# Nanobody design against a Bacteroidales DUF4286 family protein

The target is a DUF4286 family protein from Bacteroidales: MSNFVTVMIIYNTTFHVSDEVERMFLDYIRLQYVPMATADGIMNNPILTRVMGSAHDGGMSYALQMQAESVKELQKWCLGTGKTLSARISTHFGNSVVGFTTMMDVIDIK

The starting nanobody, numbered sequentially along its chain, is: QVQLQESGGGLVQAGGSLRLSCAASGRTFSIFNMGWYRQAPGKERELVATITSSGLAEYADSVRGRFTIARDNAKNTVYLQMNSLNPEDTAVYYCNALEVRPRSMTFYDYWGQGTQVTVSS

Co-folded model of the target and the binder:
Amino acid sequence: MSNFVTVMIIYNTTFHVSDEVERMFLDYIRLQYVPMATADGIMNNPILTRVMGSAHDGGMSYALQMQAESVKELQKWCLGTGKTLSARISTHFGNSVVGFTTMMDVIDIK
Amino acid sequence: QVQLQESGGGLVQAGGSLRLSCAASGRTFSIFNMGWYRQAPGKERELVATITSSGLAEYADSVRGRFTIARDNAKNTVYLQMNSLNPEDTAVYYCNALEVRPRSMTFYDYWGQGTQVTVSS
């Protein structure tokens, strides 16, 4: 029988950002991306990090992590806000920002 | 590319049961969160049930206790067991797959063409 307990989800996007657009990208994440991503309350607790040792090809990697409280809400977000945000990054930055997303369900280790 | 094919829909009397199947082809099935959605005439498509790639299931409140989602990664198939059906469950049921590790910033979801479930009183 499947587990019905609420599952915490980590949604991580790692961006590789060319040096030429770095300031614009970081401003965009803080001022546009994160406010839109969290506006409906589905995604919460945003954390933006710079990836240590990621300098290469004239760029640097950054990871943005957010949390959702259920798979059901994650799916809703992905089919709506998530698609819009992905399209906007591509429109604003083209190939100067590339990356990938990983969705992870949290395992209790206590 | 991933292709999804639903089956198992049909006409059933209220109180009856159906089992929907969704067979996936293409990329490795184990890297997807699977779900069932439904759309009744005049209504928006709504989430019915989801199951993560690790096997954790969640349900819409309207179907909790009556519907069970399960996955068989060896057969690349997800199932929806629907019990105690009522006329309000009448809808086209769609299978959905959401890739949990997209290789780009653009993640992809995939949809089947749908299977009709009709519950008569």

All structures and binding effects here are computed, so experiments might show something different.

1. What happens when the binder's CDR3 loop takes the replacement P102G? Predicted affinity increases, and this variant becomes the incumbent, the best design so far. The proline rests against target strand residue T101, whereas the glycine forms a backbone-to-backbone hydrogen bond with it. A more flexible loop may settle against the strand more easily in this setting, although hydrogen bonds from binder N96 to target Q75 and from binder T106 to target S86 are lost.

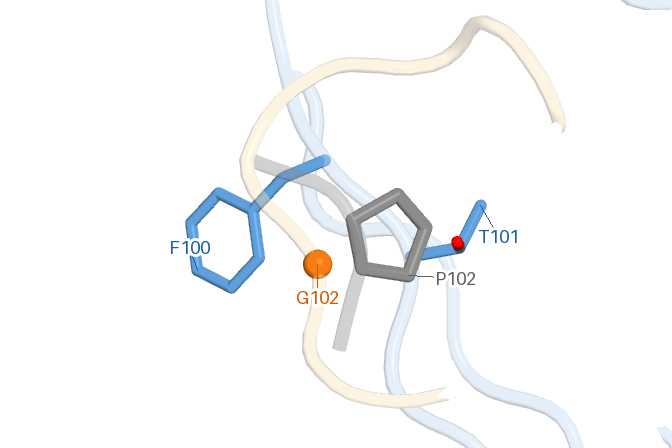
P102G beside target F100 and T101, with the old side chain gray, the new one orange and target residues blue. Throughout, dashed lines are the polar contacts of just the one model drawn; the text goes by what most predictions agree on, which may be fewer bonds.

2. Does lengthening an acidic CDR3 side chain with D109E matter? It is predicted to boost binding greatly, and E109 is carried forward. The aspartate touches target L79 and forms a salt bridge with target K83; the glutamate keeps the first contact and trades the second for a hydrogen bond to target Q75. Binder F32, N33 and N96 also gain contacts with target M103, V71 and Q75, respectively. The extra reach plausibly lets the binder sit better against the helix.

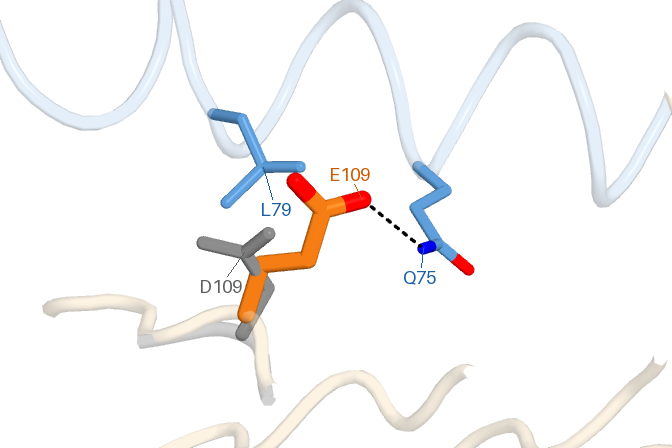
D109E with target Q75 and L79, the old binder laid onto the new pose.

3. How does the incumbent respond to M105Q in CDR3? Predicted binding is sharply reduced, so methionine stays. It lies against target T13 and G99 and has a backbone hydrogen bond with target S86. Glutamine instead hydrogen-bonds to target Y11 and touches target T101, while the pose shifts and binder N33 and N96 lose their bonds to target Q75. A polar amide seems a poor substitute for the flexible, nonpolar methionine.

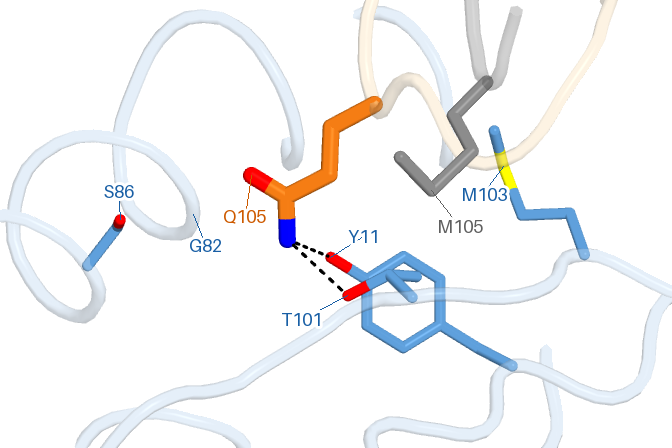
M105Q with target Y11, G82, S86, T101 and M103, the old binder laid onto the new pose.

4. What follows from pairing L98F with R103G in CDR3? The pair is expected to hurt binding and is not adopted. Phenylalanine keeps the leucine's contacts with target Q75 and L79 and adds target C78 and M103. Glycine gives up the arginine's packing against target F100 and only grazes that strand, and binder F32, N33 and N96 each lose a contact. This variant alone cannot separate the two effects.

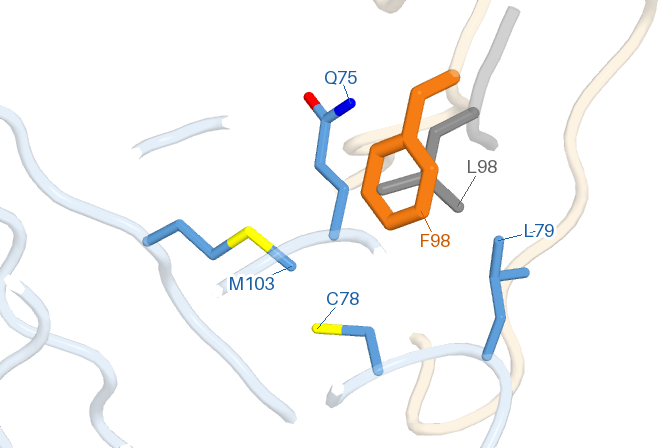
L98F with target Q75, C78, L79 and M103.

5. What does R103G do by itself? Predicted affinity decreases steeply, and the incumbent stands. Packing against target F100 again fades, and the binder also loses the N33 contact with target V71, the F107 backbone bond with target K83 and the E109 bond to target Q75. The cost may come from this wider loosening. Since the previous pair fares less badly, L98F appears to offset some of it.

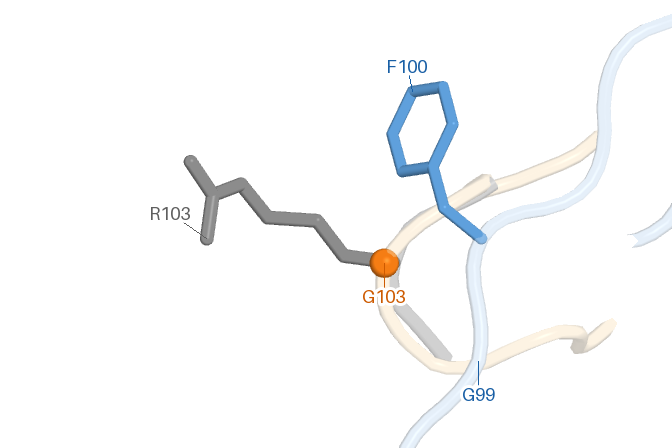
R103G with target G99 and F100.

6. Does S30N in CDR1 make a difference? Predicted binding is essentially unchanged, and serine is retained. Neither small polar side chain has a lasting contact with the target, which probably explains the indifference.

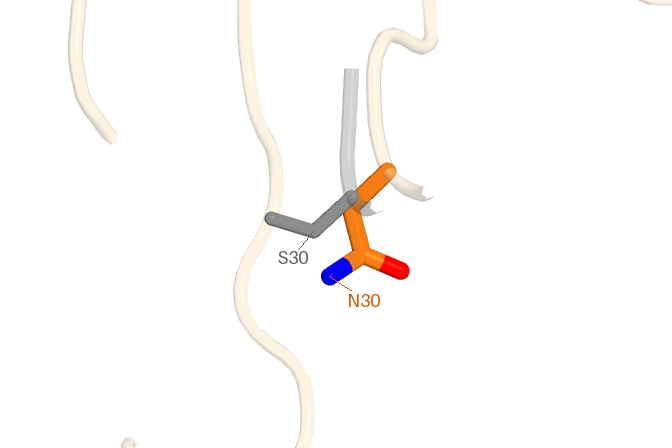
S30N, with no target residue close enough to draw.

7. How does a larger, aromatic side chain fare in CDR3 with T106Y? The predicted effect is strongly negative, and the variant is dropped. Threonine only brushes target K83, while tyrosine reaches target S90 with a hydrogen bond. Binder L98 and M105 gain packing, but in CDR1, F32 leaves target M103 and N33 leaves target V71 and Q75. Accommodating the ring may disturb more than the new bond repays.

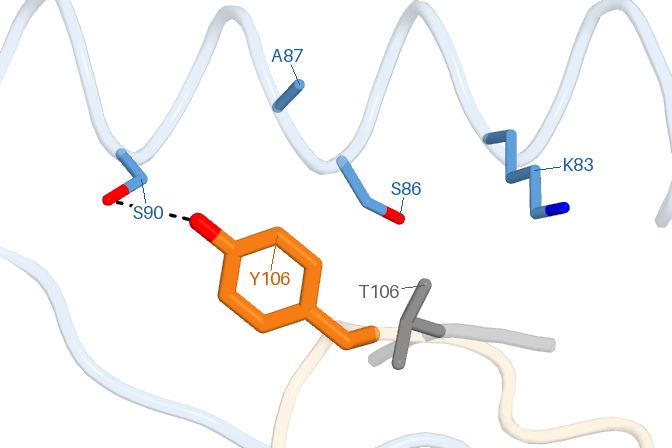
T106Y with target K83, S86, A87 and S90.

8. What comes of M105N in CDR3? It is predicted to diminish binding severely, so M105 remains. Asparagine makes only glancing contact with target S86, losing the backbone bond there and the methionine's packing against target T13 and G99. Together with the glutamine result, this suggests that the site prefers a long, nonpolar side chain to an amide.

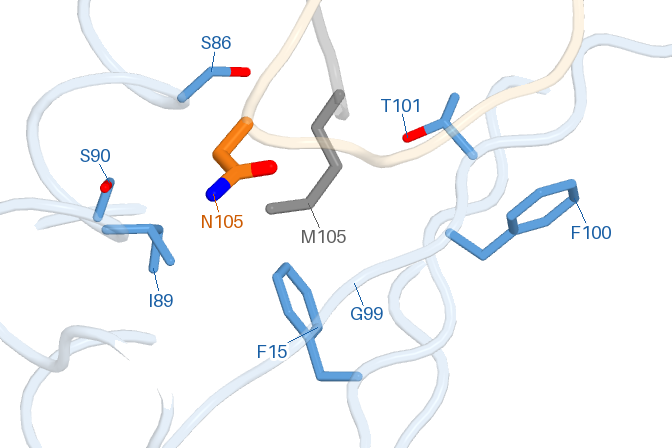
M105N with target F15, S86, I89, S90, G99, F100 and T101.

9. Is the interface sensitive to N33T in CDR1? Predicted affinity holds about level, and the incumbent is kept. Threonine preserves the asparagine's hydrogen bond to target Q75 and leans on that residue in place of target V71. Binder T50 picks up both V71 and Q75, and binder E58 bonds to target S70, while binder E109 loses its bond to Q75. These exchanges seem to balance.

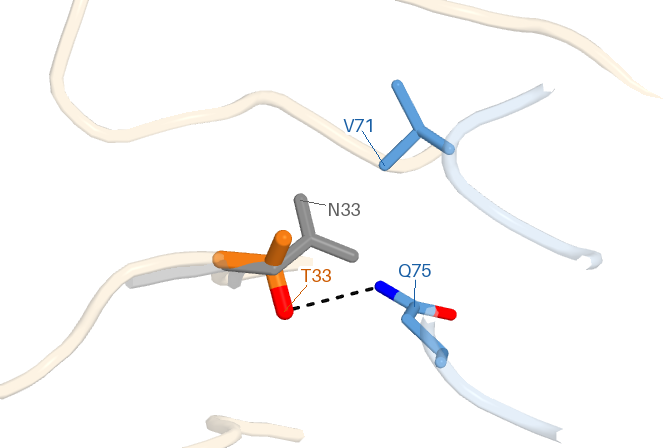
N33T with target V71 and Q75.

10. What is the result of combining F29S in CDR1 with L98F in CDR3? Predicted binding is improved, and both replacements enter the incumbent. Binder position 29 has no persistent target contact before or after. At position 98, the ring retains target Q75 and L79 and adds target C78. Fuller coverage of the helix is a plausible benefit, but an indirect effect of F29S could also contribute.

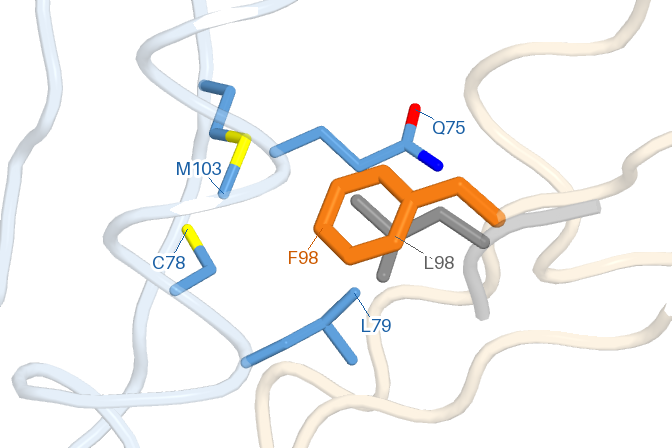
L98F with target Q75, C78, L79 and M103.

11. What happens when F107L exchanges a CDR3 ring for a branched side chain? Predicted affinity decreases dramatically, and F107 stays. The phenylalanine nestles among target Y11, C78, G82, K83 and M103, bridging helix and strands, and has a backbone hydrogen bond with K83. The leucine variant cannot be placed reliably on the target, so its contacts are unknown. Leucine may be too small to fill this space.

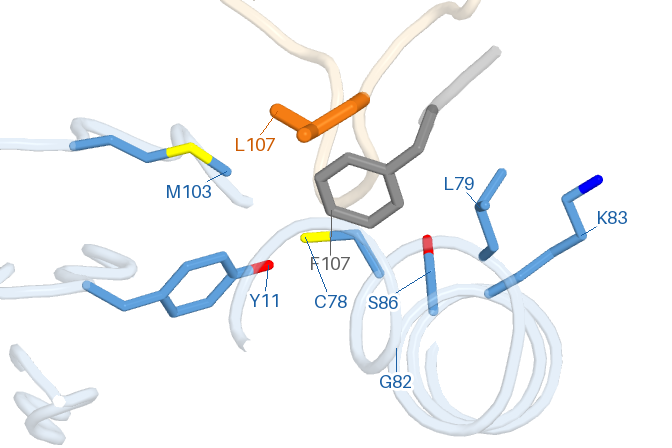
F107L with target Y11, C78, L79, G82, K83, S86 and M103.

12. How do two CDR3 tryptophans, R103W and F107W, compare with the incumbent? They are expected to hurt binding badly, and neither is kept. Binder W103 meets target F100 as arginine does. Binder W107 keeps the phenylalanine's neighbors and adds target S86, but its backbone bond with target K83 disappears, as does the bond from binder S54 to target D105. Crowding at position 107 is possible, though neither replacement is tested alone.

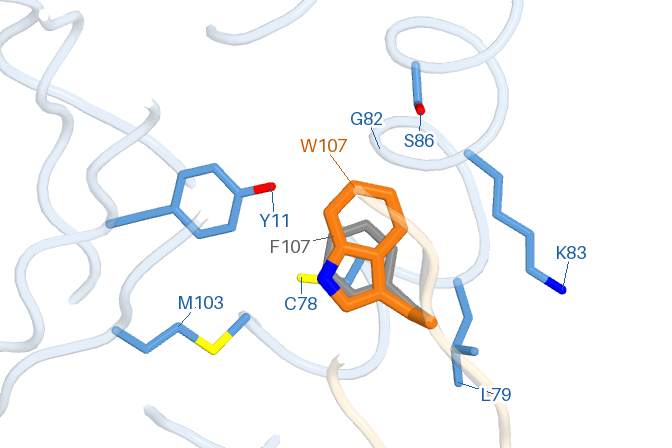
F107W with target Y11, C78, L79, G82, K83, S86 and M103.

13. What does R103G do now that the binder carries S29 and F98? Predicted binding is about unchanged, and arginine is retained. Glycine again swaps packing on target F100 for a faint touch, and binder F107 loses its backbone bond with target K83, but the other losses of variant 5 do not recur. The cost of a replacement evidently depends on its background. This sequence differs from variant 4 only by F29S, which suggests that S29 helps indirectly.

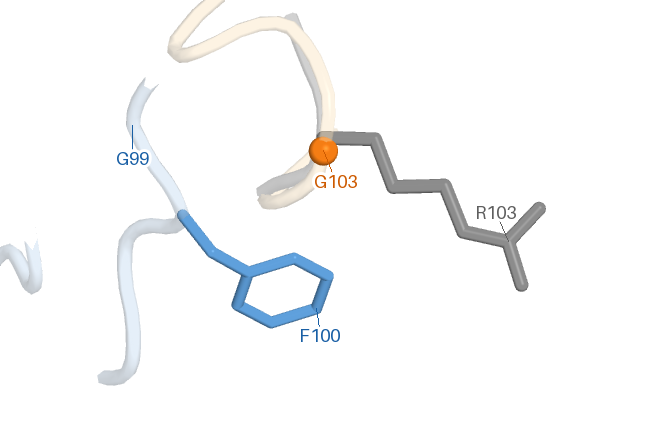
R103G with target G99 and F100.

14. Where does G102P together with R103S leave the design? The predicted effect is roughly neutral, so the incumbent continues. Serine touches target F100 as arginine does, and proline adds its own contact there while keeping the backbone bond to target T101. Bonds from binder S54 to target D105 and from binder F107 to target K83 are lost. In this setting, pairing with the strand does not require glycine.

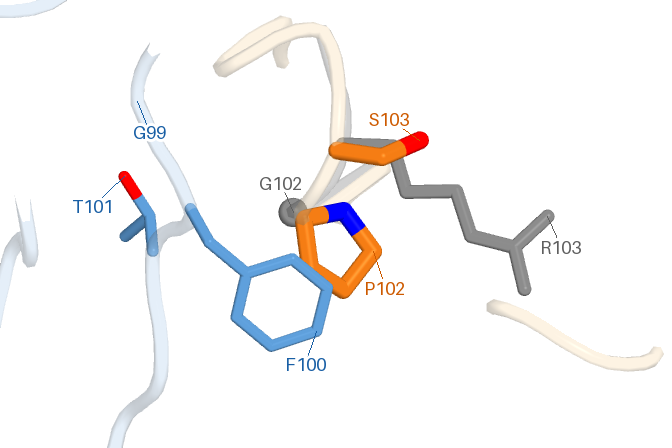
G102P and R103S with target G99, F100 and T101.

15. Does exchanging a methyl group for a hydroxyl with V100T in CDR3 register? Predicted binding is reduced, and valine stays. Both similarly shaped side chains lie against target M103, but the variant lacks the backbone bond between binder F107 and target K83. A hydroxyl is costly to remove from water, so it probably suits the nonpolar methionine less well.

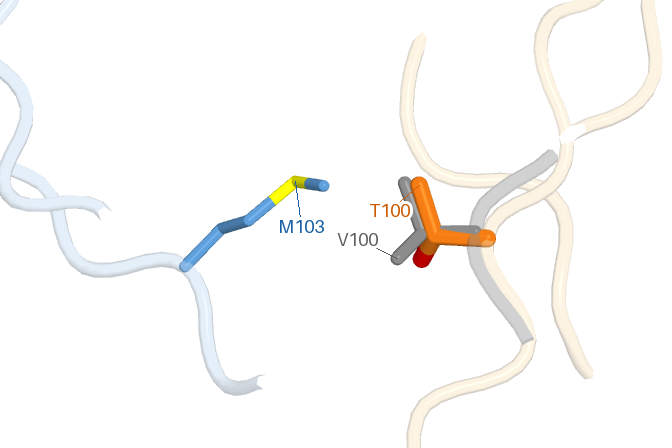
V100T with target M103.

16. What about R103Y in CDR3? Predicted affinity scarcely moves, and the replacement is not taken up. Tyrosine rests against target F100 just as arginine does, so the positive charge appears dispensable here and an aromatic ring offers no evident advantage.

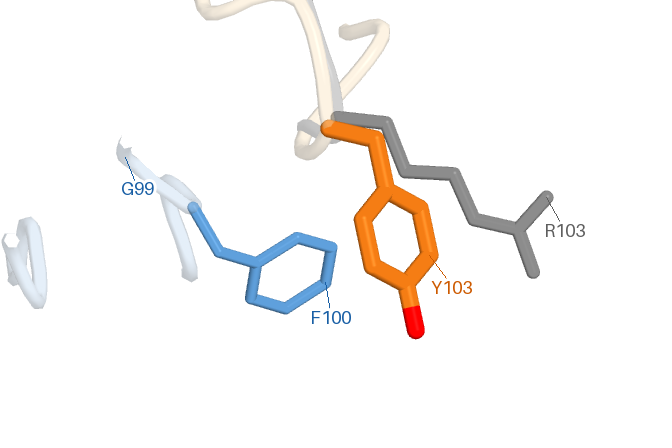
R103Y with target G99 and F100.

17. How does adding a charge to CDR2 with S53R turn out? It is expected to help binding, and this variant becomes the incumbent. Neither serine nor arginine holds a stable target contact. Binder L56 gains packing against target D105, while the bonds from binder S54 to that aspartate and from binder F107 to target K83 are lost. These contacts do not explain the gain.

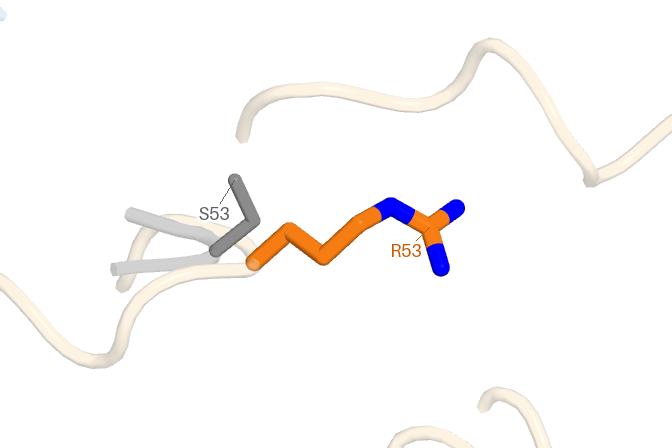
S53R, with no target residue close enough to draw.

18. What does a side chain at CDR3 position 102 do in G102T? Predicted binding stays much the same, and glycine is kept. Threonine preserves the backbone bond to target T101 and adds packing against target F100 and T101, while binder L56 gains target V71. The shared backbone pairing may matter more than the added side-chain contact.

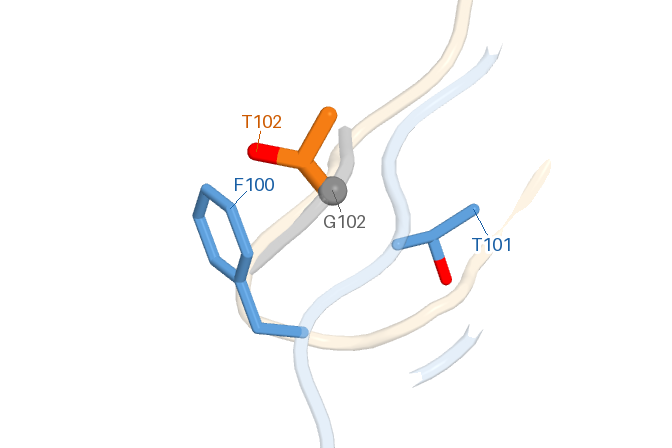
G102T with target F100 and T101.

The best design overall is variant 17, which carries F29S, S53R, L98F, P102G and D109E. Its predicted binding is greatly improved over the start, and its interface is modelled with confidence.

Its sequence is: QVQLQESGGGLVQAGGSLRLSCAASGRTSSIFNMGWYRQAPGKERELVATITRSGLAEYADSVRGRFTIARDNAKNTVYLQMNSLNPEDTAVYYCNAFEVRGRSMTFYEYWGQGTQVTVSS

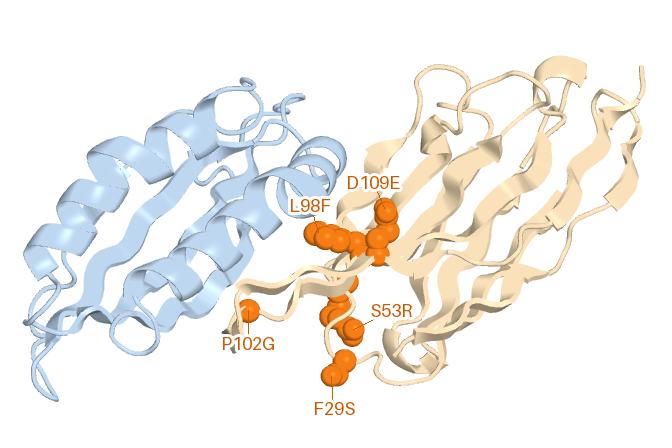
The final complex, with the target pale blue, the binder pale orange and the side chains that differ from the start as orange spheres.

The predictions favor a binder whose CDR3 covers the target's helix and neighboring strands with well-fitted nonpolar side chains. These are phenylalanine at 107 among target Y11, C78, G82 and M103, methionine at 105 by target G99, valine at 100 against target M103, and probably phenylalanine at 98 along the helix. They also favor glutamate over aspartate at 109, where it joins binder N33 and N96 in hydrogen-bonding to target Q75, and a backbone at 102 that pairs with target T101. Binder L47, T52, L56 and E58 complete the modelled interface but are not varied.

The predictions argue against amides at binder position 105, threonine at 100, tyrosine at 106, and leucine or possibly tryptophan at 107. Positions 30 and 33 accept the polar replacements tried, and 102 and 103 tolerate several residues once S29 and F98 are present, although glycine at 103 is costly without them. Extra contacts do not reliably raise predicted affinity, and positions with no steady target contact, such as 53, can still influence it.